The binder covers a face of the bacterial addiction module toxin RelE where an N-terminal strand runs beside two helices. Hydrophobic side chains lie along the middle of this surface, with arginines, lysines and glutamates around them.

Target sequence: MRYSVVFTVAAAEDFRQLDGSLKEPVSKQLRKLETAPRLGEHLGNRAGLDLTGYYKLYVAKKSIRIVYRIIDHEILVEVVAIGRREDLTIYQEALKRLKHKNR

Starting minibinder, 88 residues: MLELKKKFILPKGRARIIVEDLDTGEELVLDLFRSKDGKIITVETNENVYIIDLDDDRAMGPASLNNPDAKRMLEAILEFVKKWLESQ

Predicted structure:
């Protein structure tokens, strides 16, 4: 079963802002999600945020964190945020980005 | 459908390509990057990113489930890149 991997508009901007040397490693890691959507770590509830269905995946010696969610009934992986591991706001940002969908 | 207008070949597997979207008449700037093994093409536009797997004829791109224009553009990008690579 192969999942479709898609980007939110904001995650696409995160990708474009990556240093050029990181774009290929990030691209290759994301491609693995097509056949292994649960490669990342499930997040669940964290620090008062309900991140059920969200996952994190590290890239480039854990310098980059990818936040994505799995929508199994659509056979879909949606990349929501890409950022430096030190970015402590990435989970709040990911949820904020989702709330803007369709409005 | 995207029609090639002008191209700039850049070092390290990069290219900047200007196309016309024949459905809208608008020009787009595509920044293409090919992976070292040649199997993945990344295409950046002003607002979007497309990652194309040449072996599987598949692409990652904008979330297209709620936007038919996004789906049309994803397909147009994929078709253009395939033709572009055949012409190399």
């Amino acid at each position: 079963m192969r999942y479709s991997v898609v980007f939110t508009v904001a995650a696409a901007e995160d990708f474009r802002q990556l240093d050029g040397s990181l774009k290929e490693p990030v691209s290759k890691q994301l491609r693995k999600l097509e056949t292994a959507p649960r490669l990342g770590e499930h997040l669940g509830n964290r620090a008062g945020l309900d991140l059920t269905g969200y996952y994190k995946l590290y890239v480039a010696k854990k310098s980059i964190r990818i936040v994505y969610r799995i929508i199994d009934h659509e056979i879909l992986v949606e990349v929501v945020a890409i950022g430096r591991r030190e970015d402590l706001t990435i989970y709040q940002e990911a949820l904020k980005r989702l709330k803007h969908k369709n409005r | 459908m995207l029609e090639l207008k002008k191209k700039f070949i850049l070092p390290k597997g990069r290219a900047r390509i200007i196309v016309e979207d024949l459905d809208t008449g608008e020009e787009l700037v595509l920044d293409l990057f090919r992976s070292k093994d040649g199997k993945i093409i990344t295409v950046e536009t002003n607002e979007n990113v497309y990652i194309i797997d040449l072996d599987d004829d598949r692409a990652m791109g904008p979330a297209s489930l709620n936007n038919p224009d996004a789906k049309r553009m994803l397909e147009a990008i994929l078709e253009f890149v395939k033709k572009w690579l055949e012409s190399q």

All structures and binding outcomes here are computer predictions, not measurements.

At the start, the binder's fourth and fifth strands lie against the target's helices, around Phe15, Lys28 and Arg31. The loop that follows crosses to the target's strand and pairs with the backbone of Phe7. Each candidate is made from the running best, initially this design, and compared with it.

The first candidate, T45S, leaves predicted binding about the same. The binder's Thr45 sits in a loop and makes a backbone hydrogen bond to target Arg16, whereas serine only grazes that residue. Neither the methyl group nor that bond seems to count for much, and the swap is not carried forward.

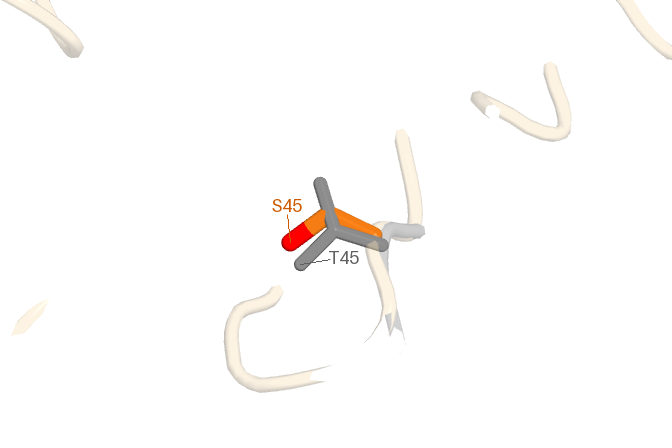
Close-up of T45S, with the old side chain gray and the new one orange; target residues, blue in other close-ups, are too distant to be drawn. Each close-up shows one of several predicted models, with close polar atoms joined by dashes; the text goes by what most predictions agree on, which may be fewer bonds.

M60R is computed to be unfavorable. Met60, in the binder's crossing loop, rests against target Val5, Leu30 and Arg31, and with arginine there the complex has no reliable pose. The likely trouble is a positive charge pushed into a greasy patch beside another arginine.

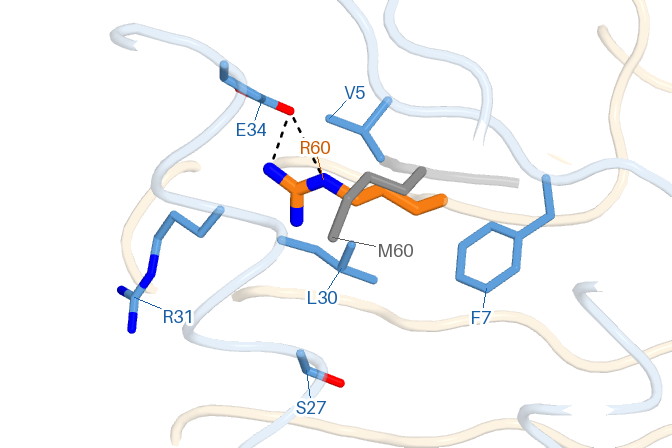
M60R beside target Val5, Phe7, Leu30 and Arg31.

Lysine at the same position, M60K, is predicted to impair binding. Again the binder cannot be placed with confidence. Lysine is long and flexible like methionine, but its charged tip is presumably costly to strip of water against target Val5 and Leu30.

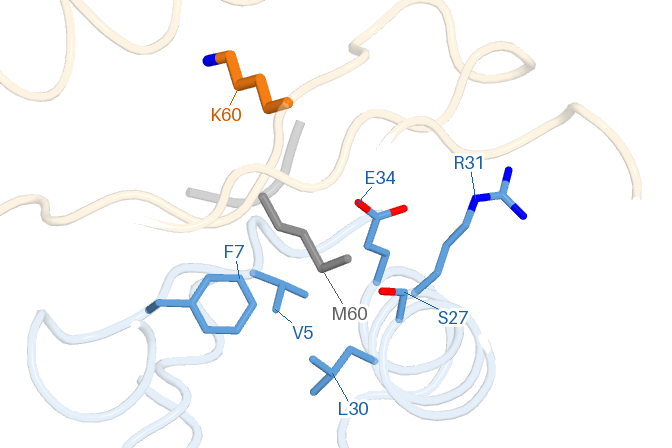
M60K laid onto the earlier pose, near target Val5, Leu30 and Arg31.

Combining R14M, D37E and D53P is computed to be roughly neutral. Binder position 14 has no lasting target contact either way. Glu37 trades the aspartate's salt bridge with target Lys28 for packing and a backbone hydrogen bond at the like-charged Glu24. Pro53, on the fifth strand, still leans on target Arg31 but cannot form a salt bridge, a job the binder's Asp55 takes over. These and neighboring shifts may cancel out, and the starting design stays.

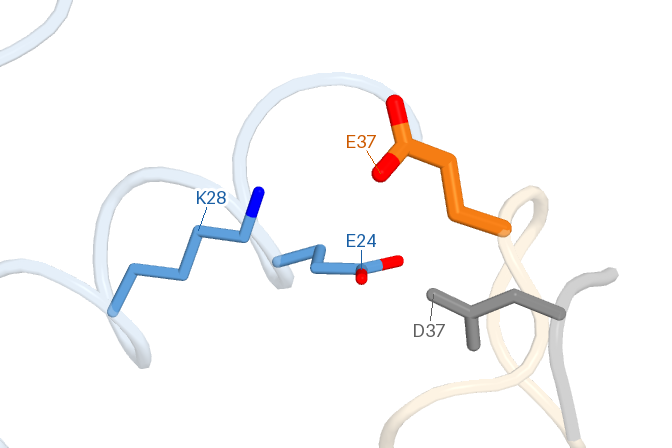
D37E with target Glu24 and Lys28, the old binder laid onto the new pose.

The M60F swap is predicted to impair binding. No trustworthy arrangement replaces the methionine's contacts with target Val5, Leu30 and Arg31. Being hydrophobic is apparently not enough here, and a rigid ring may be the wrong shape for the space.

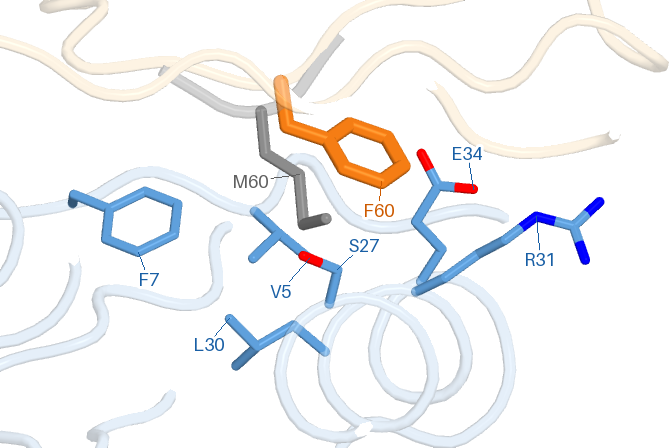
M60F among target Val5, Phe7, Leu30 and Arg31.

Together, R14L, D37N and M60F are computed to be strongly unfavorable. The pose is too uncertain to read new contacts. Asparagine removes the binder charge that paired with target Lys28, which could compound the cost of the phenylalanine, but its share cannot be separated from that of R14L.

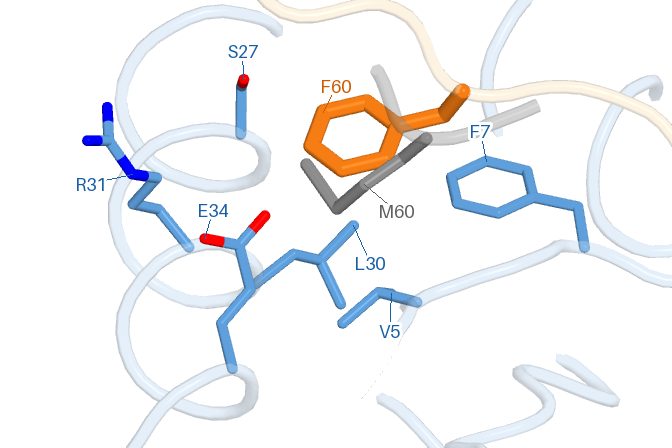
The M60F swap of this candidate, with target Val5, Phe7, Leu30 and Arg31.

With E47Q, predicted binding is essentially unchanged. The binder's loop glutamate only brushes target Val9, Ala12 and Arg16, and glutamine brushes the first two. The charge seems dispensable at this fringe, and the swap is left behind.

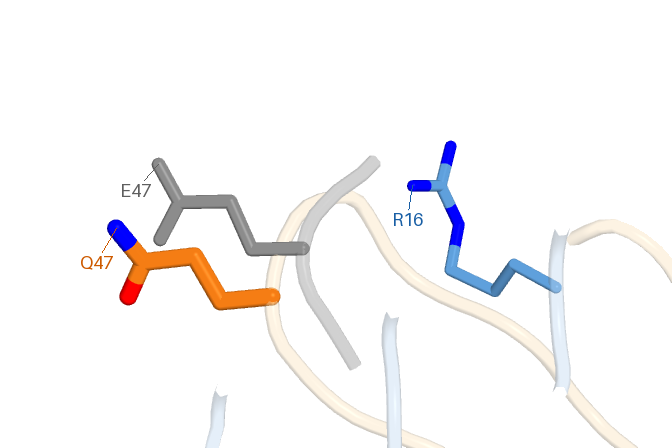
E47Q near target Arg16.

I40K is predicted to impair binding severely. Ile40, on the binder's fourth strand, lies against target Lys28, and the lysine variant finds no convincing pose. A hydrocarbon side chain can nestle along a lysine's stem, whereas a new positive charge would probably be repelled by the target's Lys28 and nearby Arg31.

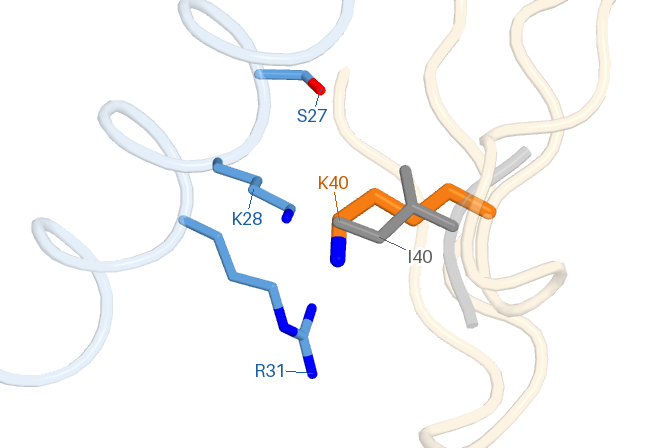
I40K facing target Ser27, Lys28 and Arg31.

The candidate carrying V49I, P62V and L65H is computed to be unfavorable. On the binder's fifth strand, Val49 touches target Ala12, Phe15 and Arg16, while Ile49 touches Phe7 and Phe15. In the loop, Val62 moves onto target Phe7 and His65 onto Glu74 and Leu76, but the binder's Ala63 loses both its packing against target Val6 and its backbone bond with Phe7. That disturbed pairing may outweigh the gains, though no single swap can be blamed.

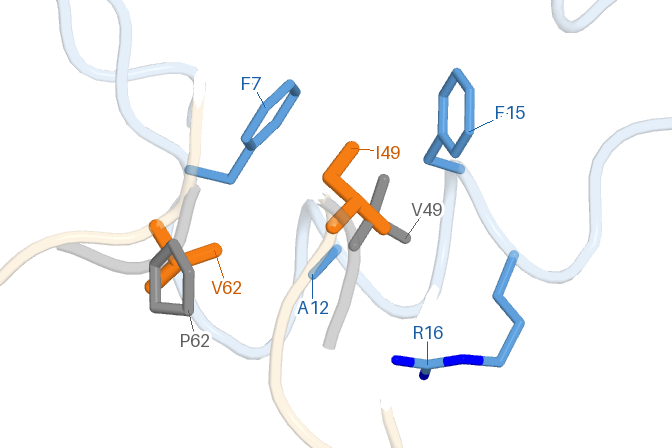
V49I and P62V with target Phe7, Ala12, Phe15 and Arg16.

M60I is predicted to improve binding greatly, and it becomes the running best. Isoleucine keeps the methionine's contacts with target Val5, Leu30 and Arg31 and adds Phe7. Set beside arginine, lysine and phenylalanine, this suggests a pocket suited to a compact aliphatic group. A branched side chain can fill space close to the backbone, and it has less flexibility to give up on burial than methionine.

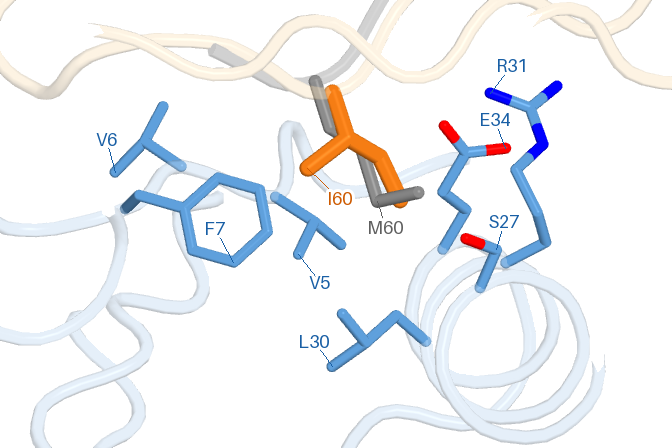
M60I among target Val5, Phe7, Leu30 and Arg31.

On that background, R58K, G61A and A63F are computed to be highly unfavorable. The binder's Arg58 lies against target Arg2 and hydrogen bonds to the backbone of Tyr3, whereas lysine makes only glancing contacts. Ala61 and Phe63 preserve the backbone bonds to target Phe7, and the ring even reaches Leu76. Losing the arginine's grip, or straining the loop by replacing its glycine, could be responsible, but the effects are entangled.

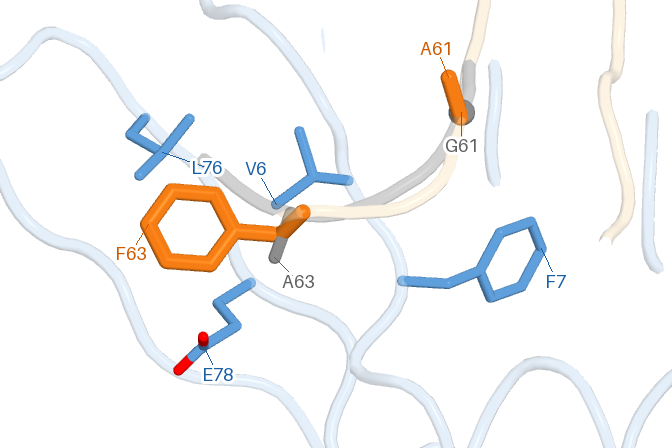
A63F and G61A alongside target Val6, Phe7 and Leu76.

S35K is predicted to impair binding. This binder loop residue touches target Glu24 before and after, but as lysine it also comes close to the like-charged Lys28. Meanwhile the binder's Lys36 loses its backbone bond to Glu24, and Asp37 its salt bridge to Lys28. The added charge appears to unsettle the loop around it.

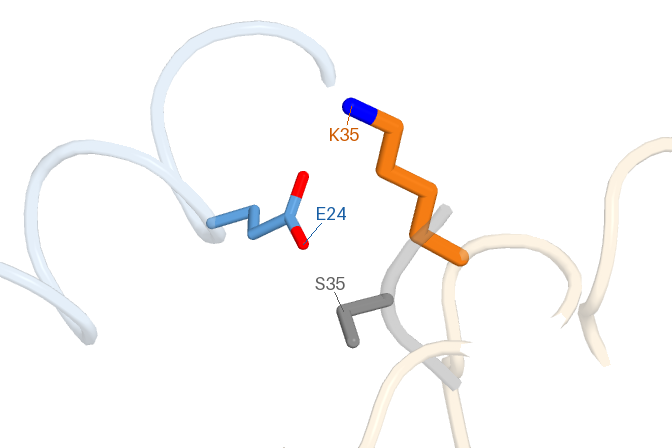
S35K next to target Glu24.

A candidate with I40E, T42W and P62I is computed to be very unfavorable. Glu40 exchanges packing against target Lys28 for a hydrogen bond to Ser27 and a salt bridge to Arg31. Trp42 lies on target Lys23 and Glu24, leaving the Phe15 that threonine touched, and Ile62 meets target Val6. New backbone bonds appear, but the binder's Asp53 loses Arg31 and its Ser35 loses Glu24. Plausibly the new polar contacts do not repay the packing and the salt bridge they displace.

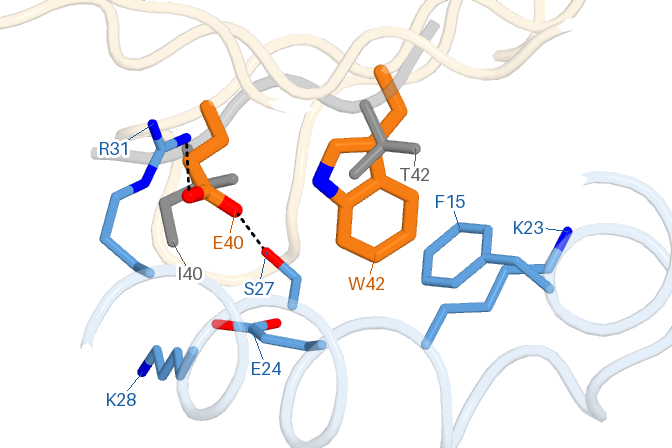
T42W and I40E with target Phe15, Lys23, Glu24, Ser27, Lys28 and Arg31.

On its own, R58M is predicted to impair binding. Methionine stays against target Arg2 and removes a close pair of positive charges, yet the hydrogen bond to the target's Tyr3 backbone disappears. As the lysine variant also lacks that bond, the reach and hydrogen bonding of arginine seem worth the repulsion.

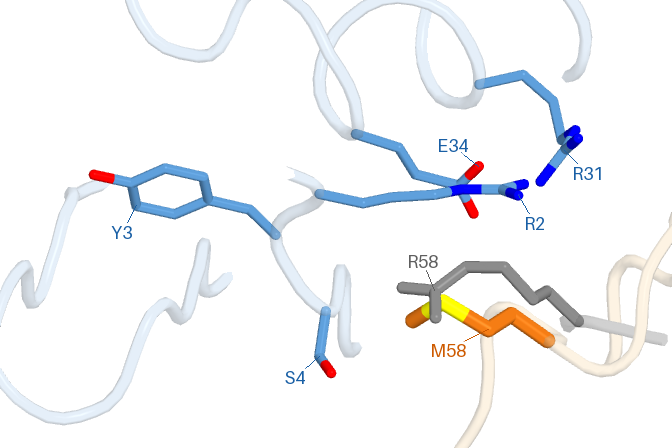
R58M near target Arg2, Tyr3 and Ser4.

E47S makes little difference to computed binding. In the running best, Glu47 has a backbone hydrogen bond to target Arg16, while serine just skims Ala12 and Arg16. Like the glutamine result, this points to a tolerant position, and the glutamate stays.

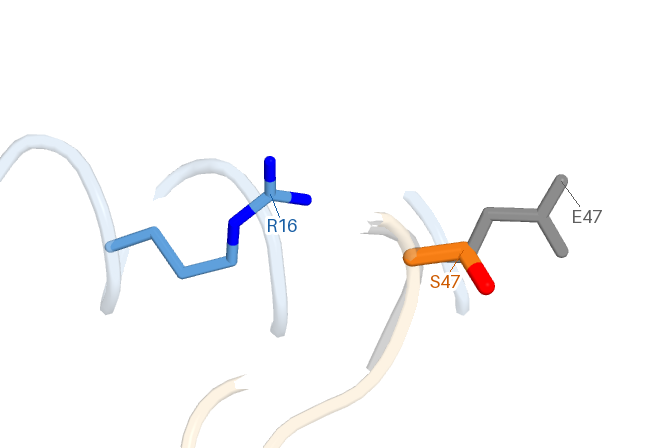
E47S beside target Arg16.

The combination of F33M, I40L and L54I is computed to be favorable and becomes the running best. On the binder's third strand, Phe33 has no persistent contact in the preceding design, but Met33 reaches target Lys23 and Glu24. Leu40 keeps target Lys28 and adds Ser27 and Arg31, while position 54 stays out of contact. The binder's Glu44 also gains contact with target Phe15. Broader nonpolar coverage of the helix is a reasonable explanation, although none of the three swaps is tested alone.

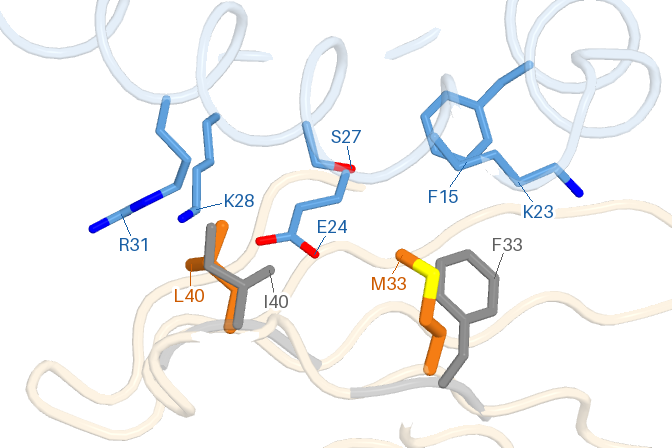
I40L and F33M with target Lys23, Glu24, Ser27, Lys28 and Arg31.

N48D is predicted to impair binding. Both asparagine and aspartate in this binder loop scarcely reach target Arg16, so the new charge earns no salt bridge. Elsewhere, binder Met33 comes off target Lys23 and Glu24, and binder Glu44 off Phe15. The effect may be indirect, since the local contacts do not explain it.

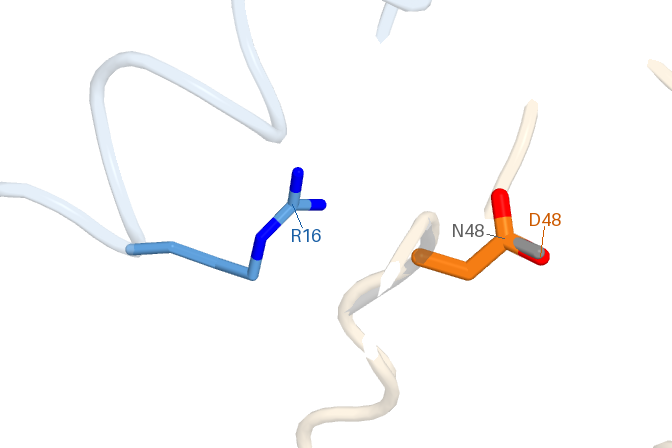
N48D near target Arg16.

L65Q is predicted to improve binding, giving a new running best. The binder's loop residue Leu65 has no stable target contact, and glutamine only grazes target Glu74. A polar amide may suit this edge better than leucine, but the contacts offer no real explanation. Indeed, binder Met33 loses its packing with target Glu24, and Glu44 its packing with Phe15 and Lys23, which cautions against reading much into the similar losses with N48D.

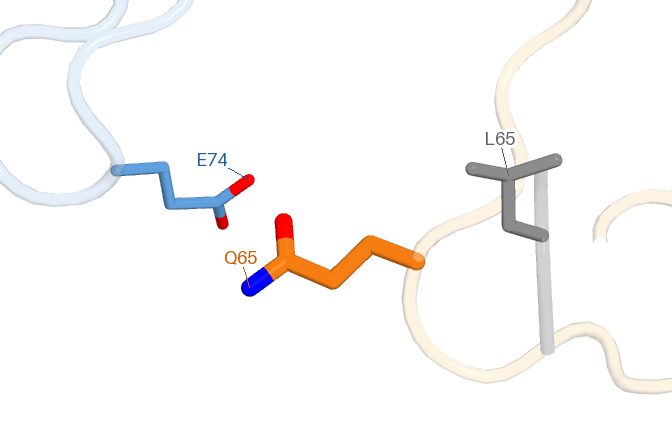
L65Q beside target Glu74.

V49I, now by itself, is computed to be unfavorable. Isoleucine meets the same target residues as valine, namely Phe7, Ala12, Phe15 and Arg16, while the binder's Glu44 stops resting against Arg16. The site is probably full already, so an extra carbon nudges its neighbors without finding a new partner.

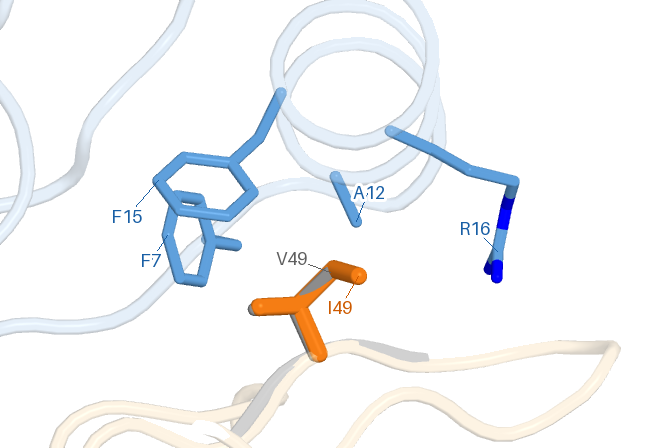
V49I among target Phe7, Ala12, Phe15 and Arg16.

The best design overall is the one reached with L65Q, which also carries F33M, I40L, L54I and M60I. Its predicted binding is far better than that of the start, and its interface is modelled with confidence.

Final sequence: MLELKKKFILPKGRARIIVEDLDTGEELVLDLMRSKDGKLITVETNENVYIIDIDDDRAIGPASQNNPDAKRMLEAILEFVKKWLESQ

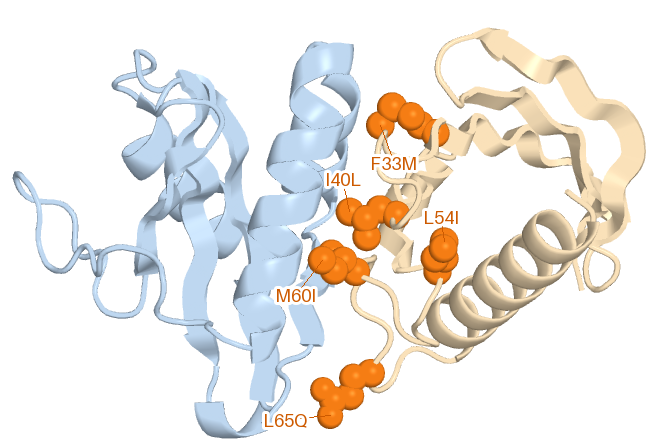
The whole final complex, with the target pale blue, the binder pale orange and the side chains that differ from the start as orange spheres.

Against this face of RelE, the predictions favor closely fitted aliphatic side chains at the center of the interface. The clearest case is isoleucine at binder position 60, against target Val5, Phe7, Leu30 and Arg31. Valine suits position 49, which shares target Phe15 with the binder's Thr42 and Ile51. Position 40 does best uncharged, with leucine spanning target Ser27, Lys28 and Arg31, though its benefit is seen only alongside Met33 and Ile54.

Around that center, the favored design keeps its polar contacts. The binder's Asp37, Glu44, Asp53 and Asp56 pair with target Lys28, Lys23, Arg31 and Arg2, respectively. Its Arg58 hydrogen bonds to the target's N-terminal segment, at Ser4 in the final model, and its Gly61 pairs with the backbone of target Phe7. At the edges, glutamine is preferred to leucine at binder position 65, while positions 45 and 47 tolerate the polar swaps tried. The predictions argue against a positive charge at 35, 40 or 60, a ring at 60, extra bulk at 49, an aspartate at 48 and giving up the arginine at 58.